A methionine lies exposed on a helix of the target, an HMA domain-containing protein from flowering plants (Mesangiospermae). Arginines and lysines line the same helix, and a strand runs alongside. A 90-residue minibinder is modeled against this surface.

Target sequence: MGFLASDKCIMLLQQKIVIKVQLHCRRCRSKAMKMAAMASGVNSVALAGEEKDQIVVVGEKVDAAGLTDLLRKKVGYATLELVEGVSVKA

Starting binder: SDEIERELFRLAAAYVRAQADPNVSDDEEDEALQRFFAFMQQNGISKEFLRPLFDEIDIRDPGQDVQLTIRRARALIREYMRERRRRQNQ

The two are predicted to dock like this:
């Protein structure tokens, strides 16, 4: 936790996380999106990529490895493709 | 407060129906989920409150009764809003 003056001094550490998931049916797609949206710290979720098989998650303090493991257990093959930290000016 | 409850129910019902309807595109279903989630964020509504709806119900289960699911969602939302109003009156 940091101190800040104004919006510049409160740095919200956002994460961009991209997980490639094997989405072989609409049910699997719906389940994956729902699970990602419900993960702790997630602020937004969207599908991306040419095959619409990459779940893009933006959030704070998201357990990227844990979410990937959960998707792997509940949905299907999943690979953590990217974890990128971003600073968000409030 | 009654407006938040009505809109929350409307968004939840729209998501459940979109998820269940084979004629609704994947993009339309995803947008319904995202609108529901954005409304929750904008109004400080806890994801943990709605976890029973998301974790317990596989909406695409062939045996799943969509209307029963919507009635259960309504019940959960009403309980949440009753509890939220109670806390706000303290």
């Amino acid at each position: 936790m940091g101190f800040l003056a104004s919006d510049k001094c409160i740095m919200l550490l956002q994460q961009k996380i991209v997980i490639k998931v094997q989405l072989h049916c609409r049910r699997c797609r719906s389940k994956a999106m729902k699970m990602a949206a419900m993960a702790s710290g997630v602020n937004s979720v969207a599908l991306a990529g040419e095959e619409k098989d990459q779940i893009v998650v933006v959030g704070e303090k998201v357990d990227a490895a844990g979410l990937t493991d959960l998707l792997r257990k509940k949905v299907g093959y999943a690979t953590l493709e990217l974890v990128e930290g971003v600073s968000v000016k409030a | 407060s009654d407006e938040i409850e009505r809109e929350l129910f409307r968004l939840a019902a729209a998501y459940v129906r979109a998820q269940a309807d084979p004629n609704v595109s994947d993009d339309e279903e995803d947008e319904a989920l995202q609108r529901f989630f954005a409304f929750m964020q904008q109004n400080g509504i806890s994801k943990e409150f709605l976890r029973p709806l998301f974790d317990e119900i596989d909406i695409r289960d062939p045996g799943q009764d969509v209307q029963l699911t919507i009635r259960r969602a309504r019940a959960l939302i009403r309980e949440y809003m009753r509890e939220r109003r109670r806390r706000q009156n303290q």

All structures and effects on binding here are computed, and none has been tested by experiment. Each trial makes one swap in the template, meaning the best binder so far.

True or false: compared with the template, Leu33→Ser changes binding very little?

Prediction: False; binding deteriorates sharply. Leu33, in the binder's second helix, rests against target Met33. With serine, the model finds no reliable bound arrangement, plausibly because a small polar side chain cannot replace that nonpolar contact.

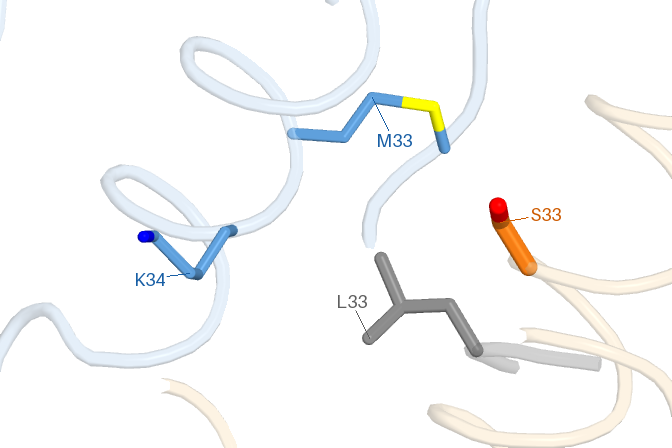
Leu33→Ser near target Met33 and Lys34, with the old side chain gray, the new one orange and target residues blue. Dashes in these pictures mark polar contacts in a single prediction; a bond that most other predictions lack is treated as absent in the text.

Would replacing the template with the Lys47→Trp variant improve our hit?

Prediction: No, a setback. From the binder's third helix, Lys47 hydrogen-bonds to the backbone of target Ala37, Ala39 and Val42 and leans on Met38. Tryptophan instead lies against target Ala37 and Asn43. Its ring apparently cannot make up for an ammonium group that reaches several backbone carbonyls at once.

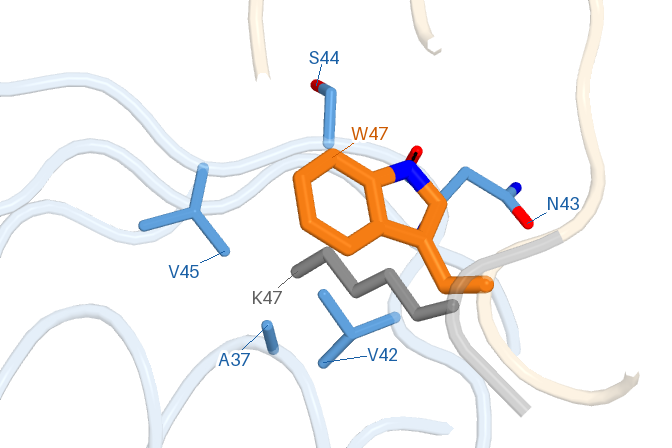
Lys47→Trp near target Ala37, Val42 and Asn43, with the old binder overlaid on the new pose.

Does Gln19→Trp hurt binding?

Prediction: Yes, it hurts. Gln19, in the binder's first helix, touches target Ser30. Tryptophan contacts target Arg27 instead, adding a backbone hydrogen bond, while binder Lys47 loses touch with target Met38. The losses may outweigh the gains, though the contacts give no clear explanation.

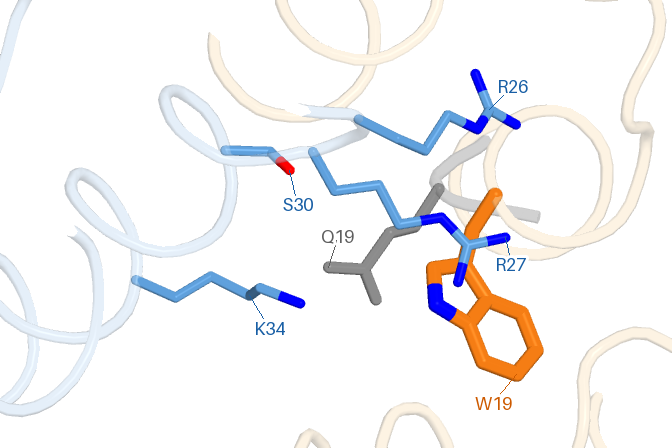
Gln19→Trp beside target Arg26, Arg27 and Ser30.

Is binding preserved, improved or reduced following Phe54→Gln?

Prediction: Greatly reduced. Phe54, in the binder's third helix, lies against target Lys34 and Met38 and makes a backbone hydrogen bond with that lysine. The glutamine variant has no dependable placement. A polar amide probably suits methionine and the lysine's hydrocarbon stem less well than a phenyl ring does.

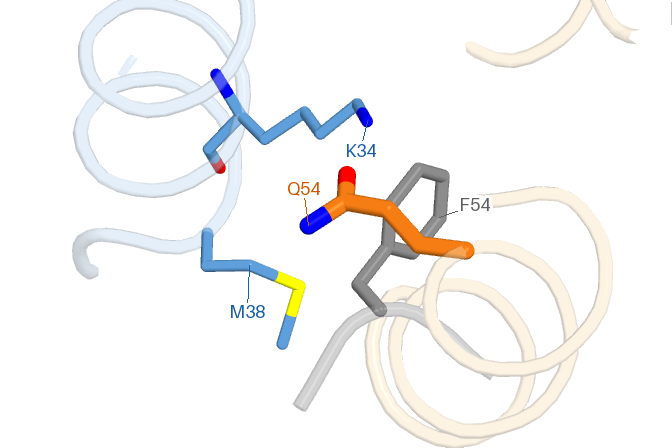
Phe54→Gln beside target Lys34 and Met38.

Does Lys47→Ile raise, lower or preserve binding?

Prediction: It lowers binding substantially. Isoleucine's side chain cannot donate the hydrogen bonds that lysine gives the target backbone. Their loss is a likely reason that no convincing complex emerges.

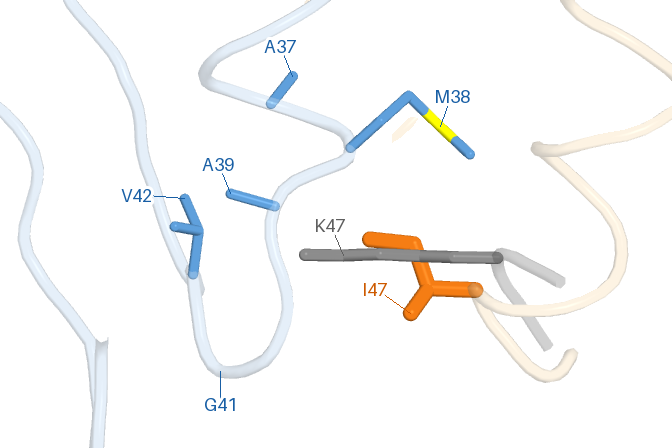
Lys47→Ile overlaid on the earlier pose, near target Ala37, Ala39 and Val42.

True or false: Leu33→Ala leaves binding close to the template's?

Prediction: False; binding deteriorates. Alanine gives up the contact with target Met33 and only grazes Ser30. Binder Ile59 gains a backbone hydrogen bond to target Arg27, but binder Lys47 loses its contacts with target Met38 and Ala39. A methyl group seems too short for this position.

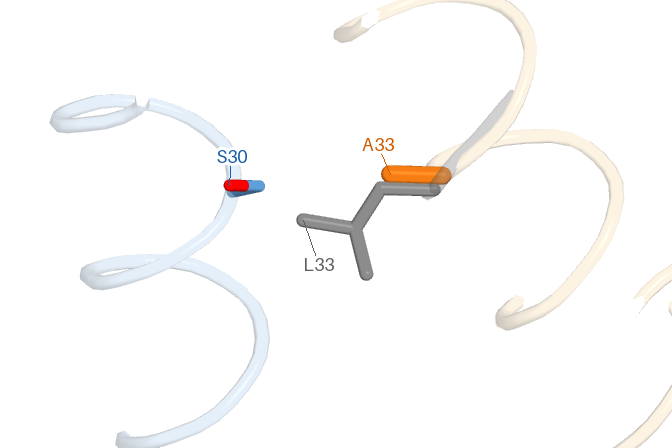
Leu33→Ala near target Ser30, with the old binder overlaid on the new pose.

Would the Phe54→Asp variant be an improvement on the template?

Prediction: No, a step back. Aspartate still touches target Lys34 and Met38, and a salt bridge to the lysine replaces the backbone hydrogen bond. An exposed charge pair may be worth less here than the ring's broad nonpolar face.

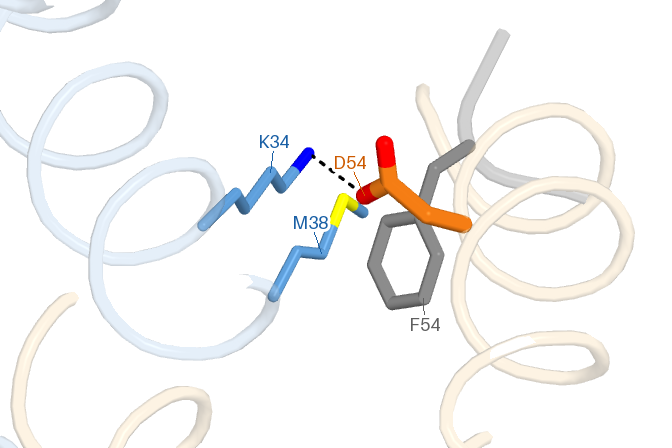
Phe54→Asp near target Lys34 and Met38, with the old binder overlaid on the new pose.

Does Phe54→His hurt binding?

Prediction: Yes, severely. The model can no longer place the binder with confidence. Histidine keeps an aromatic ring but is smaller and more polar, suggesting that a ring alone does not satisfy the surface formed by target Lys34 and Met38.

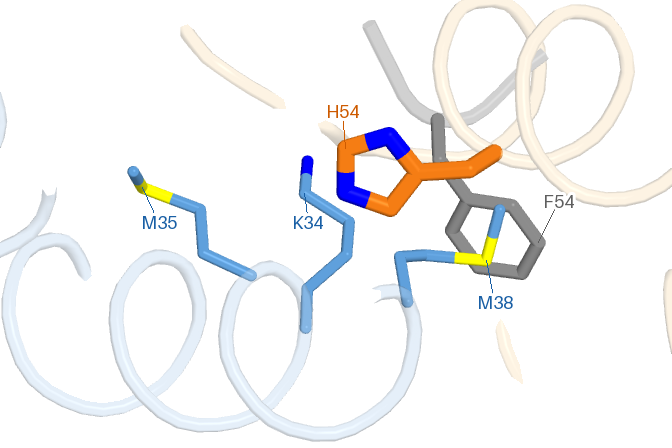
Phe54→His overlaid on the earlier pose, near target Lys34, Met35 and Met38.

Following Lys47→Val, is binding preserved, improved or reduced?

Prediction: Probably reduced. Valine touches target Ala37, Val42 and Asn43 without lysine's hydrogen bonds. The binder shifts, and its Asp30 and Gln34 pick up new contacts, which may partly compensate.

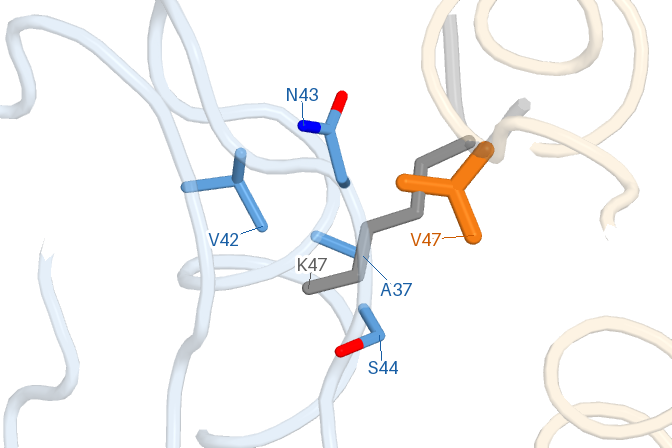
Lys47→Val near target Ala37, Val42 and Asn43, with the old binder overlaid on the new pose.

Does Asp58→Trp raise, lower or preserve binding?

Prediction: It lowers binding sharply. Asp58, in a binder loop, only brushes target Arg27, yet the tryptophan variant has no reliable docked position. So faint a contact does not explain the result; added bulk or lost negative charge near a basic surface might.

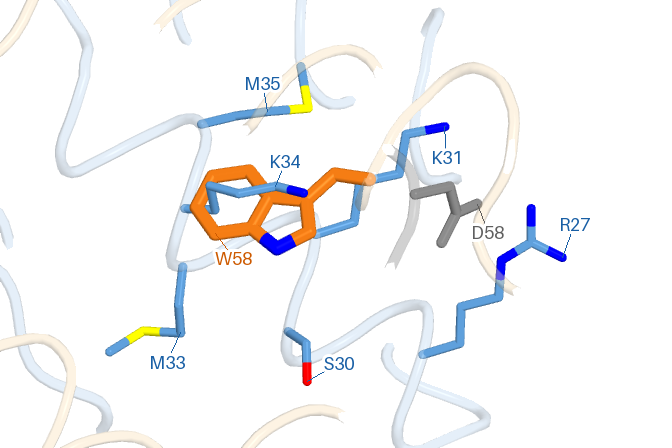
Asp58→Trp overlaid on the earlier pose, near target Arg27, Lys31 and Lys34.

True or false: Lys47→Leu makes very little difference to binding?

Prediction: False; binding weakens. Leucine meets target Ala37, Asn43 and Ser44, and binder Gln34 and Phe37 gain packing. As with the other replacements for this lysine, losing the hydrogen bonds to the target backbone appears to cost more than packing returns.

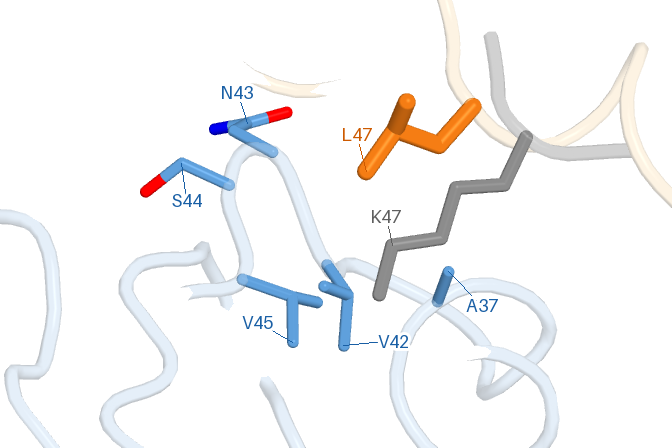
Lys47→Leu near target Ala37, Asn43 and Ser44, with the old binder overlaid on the new pose.

Would adopting Leu33→Ile improve our hit?

Prediction: No, a setback. Isoleucine contacts target Ser30 rather than Met33. It matches leucine in size and is similarly nonpolar, but branches nearer the backbone, so shape and reach seem to matter here.

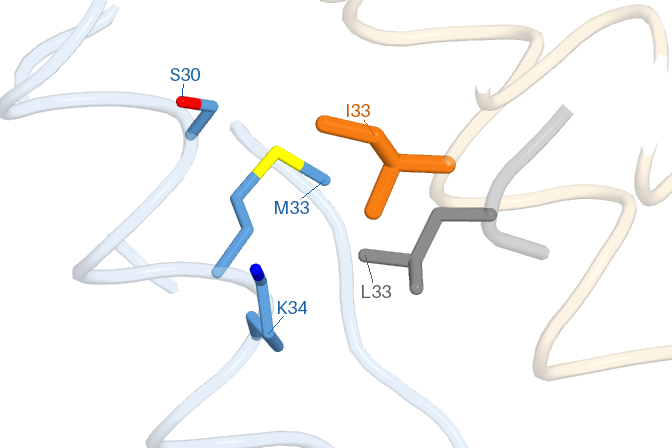
Leu33→Ile beside target Ser30, Met33 and Lys34.

Does Gln34→Leu hurt binding?

Prediction: No, it helps. Gln34, in the binder's second helix, hydrogen-bonds to the backbone of target Val45. Leucine trades that bond for packing against target Met33 and Leu47. Covering these greasy side chains evidently outweighs the trade and some losses elsewhere, including the contact between binder Leu33 and target Met33. The template now carries Leu34.

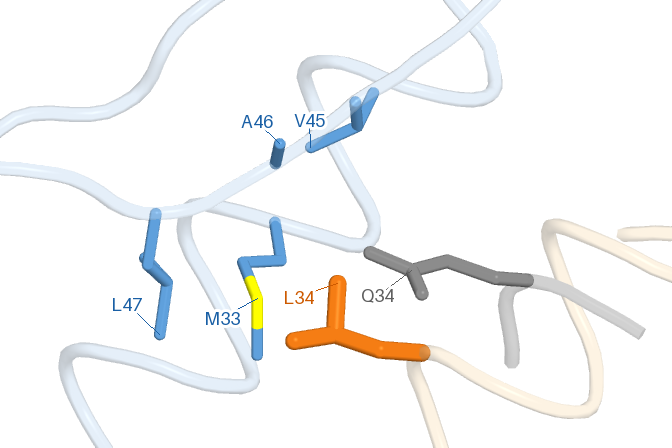
Gln34→Leu beside target Met33, Val45 and Leu47.

Is binding preserved, improved or reduced following Tyr15→Phe?

Prediction: Reduced. Tyr15, in the binder's first helix, both lies against target Lys34 and hydrogen-bonds to it. Phenylalanine keeps only the packing, which points to the hydroxyl as useful. The template keeps tyrosine.

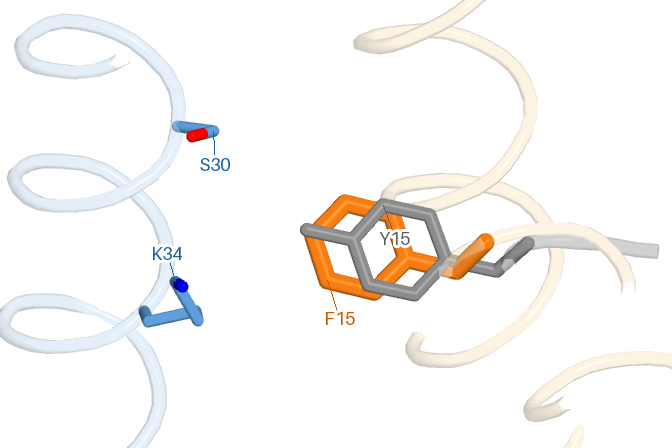
Tyr15→Phe beside target Ser30 and Lys34.

Does Gln41→Leu raise, lower or preserve binding?

Prediction: It raises binding. Gln41, farther along the binder's second helix, touches target Asn43 and Ser44, and leucine stays against Asn43. Elsewhere, binder Asp30, Leu33 and Leu34 gain contacts with target Leu47, Met33 and Val45, respectively. Better seating of the whole helix may explain the benefit, despite lost polar contacts with target Arg27 and Arg29. Leu41 joins the template.

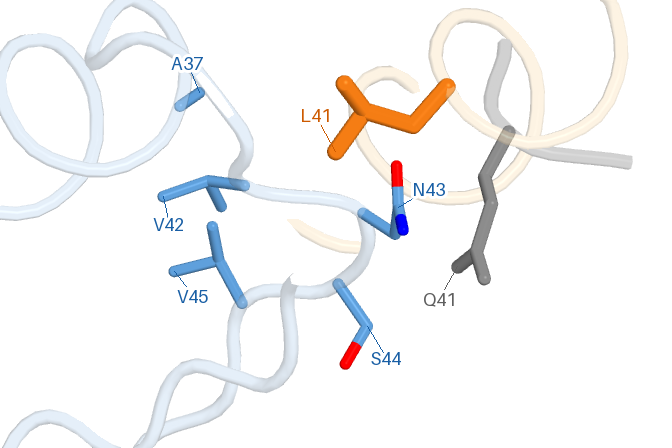
Gln41→Leu beside target Asn43, Ser44 and Val45.

True or false: compared with the template, Phe37→Ile changes binding very little?

Prediction: False; binding improves. In the template's second helix, Phe37 touches target Met33, Lys34 and Ala37. Isoleucine exchanges the Lys34 contact for target Val45, while binder Leu50 gains packing with target Ala37, and binder Arg51 and Phe54 with target Met38. The smaller side chain may let the third helix settle closer. Ile37 is carried forward.

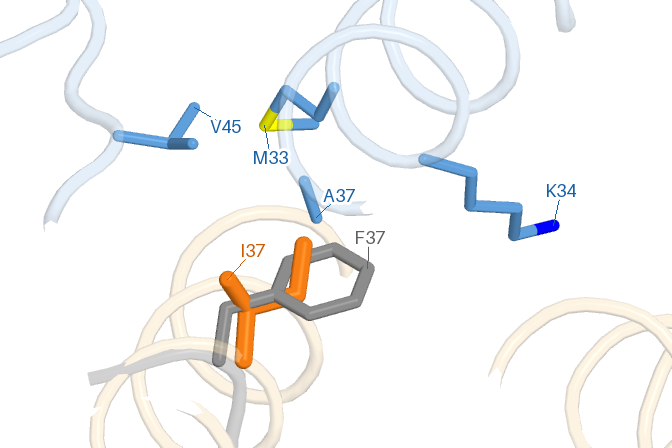
Phe37→Ile beside target Met33, Lys34, Ala37 and Val45.

Would replacing the template with the Phe9→Tyr variant improve our hit?

Prediction: No, it is a lateral change. Neither ring at this position in the binder's first helix makes lasting contact with the target, so the hydroxyl presumably has little to offer. Binder Leu41 loses contact with target Ser44 at no evident cost. The template keeps Phe9.

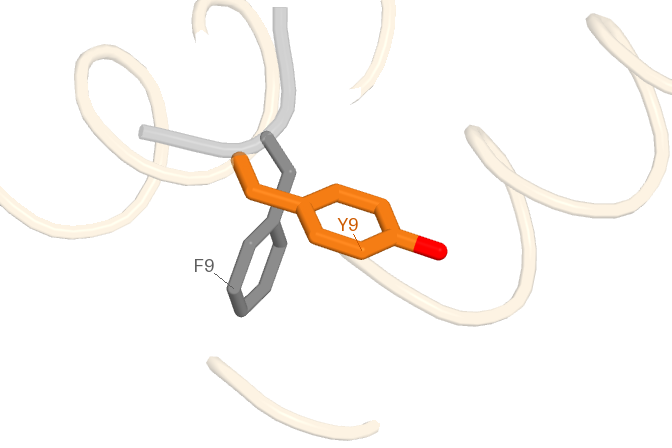
Phe9→Tyr, with no target residue close enough to be drawn.

The best design combines Gln34→Leu, Phe37→Ile and Gln41→Leu. It is predicted to bind far better than the starting binder, and its interface is modeled with confidence.

Final binder: SDEIERELFRLAAAYVRAQADPNVSDDEEDEALLRFIAFMLQNGISKEFLRPLFDEIDIRDPGQDVQLTIRRARALIREYMRERRRRQNQ

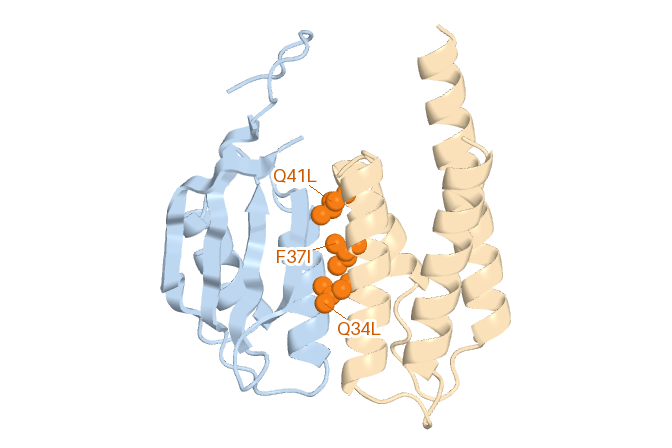
The final complex, with the target pale blue, the binder pale orange and the side chains that differ from the start as orange spheres.

The predictions favor an aliphatic face on the binder's second helix. Leu33, Leu34 and Ile37 surround target Met33 and between them reach target Ala37, Val45 and Leu47, while binder Leu41 lies along target Asn43 and Ser44. On the third helix, they favor Lys47 for hydrogen bonds to the target backbone and Phe54 to cover target Lys34 and Met38. Around this core, binder Tyr15 offers its hydroxyl to target Lys34, and binder Asp26, Asp27, Asp30 and Asp58 pair with the target's basic residues, although only Asp58 among these acids is varied here.

On the binder, the predictions argue against small or beta-branched residues at position 33, hydrophobic replacements at 47, polar ones at 54, tryptophan at 19 or 58, and removal of the hydroxyl at 15.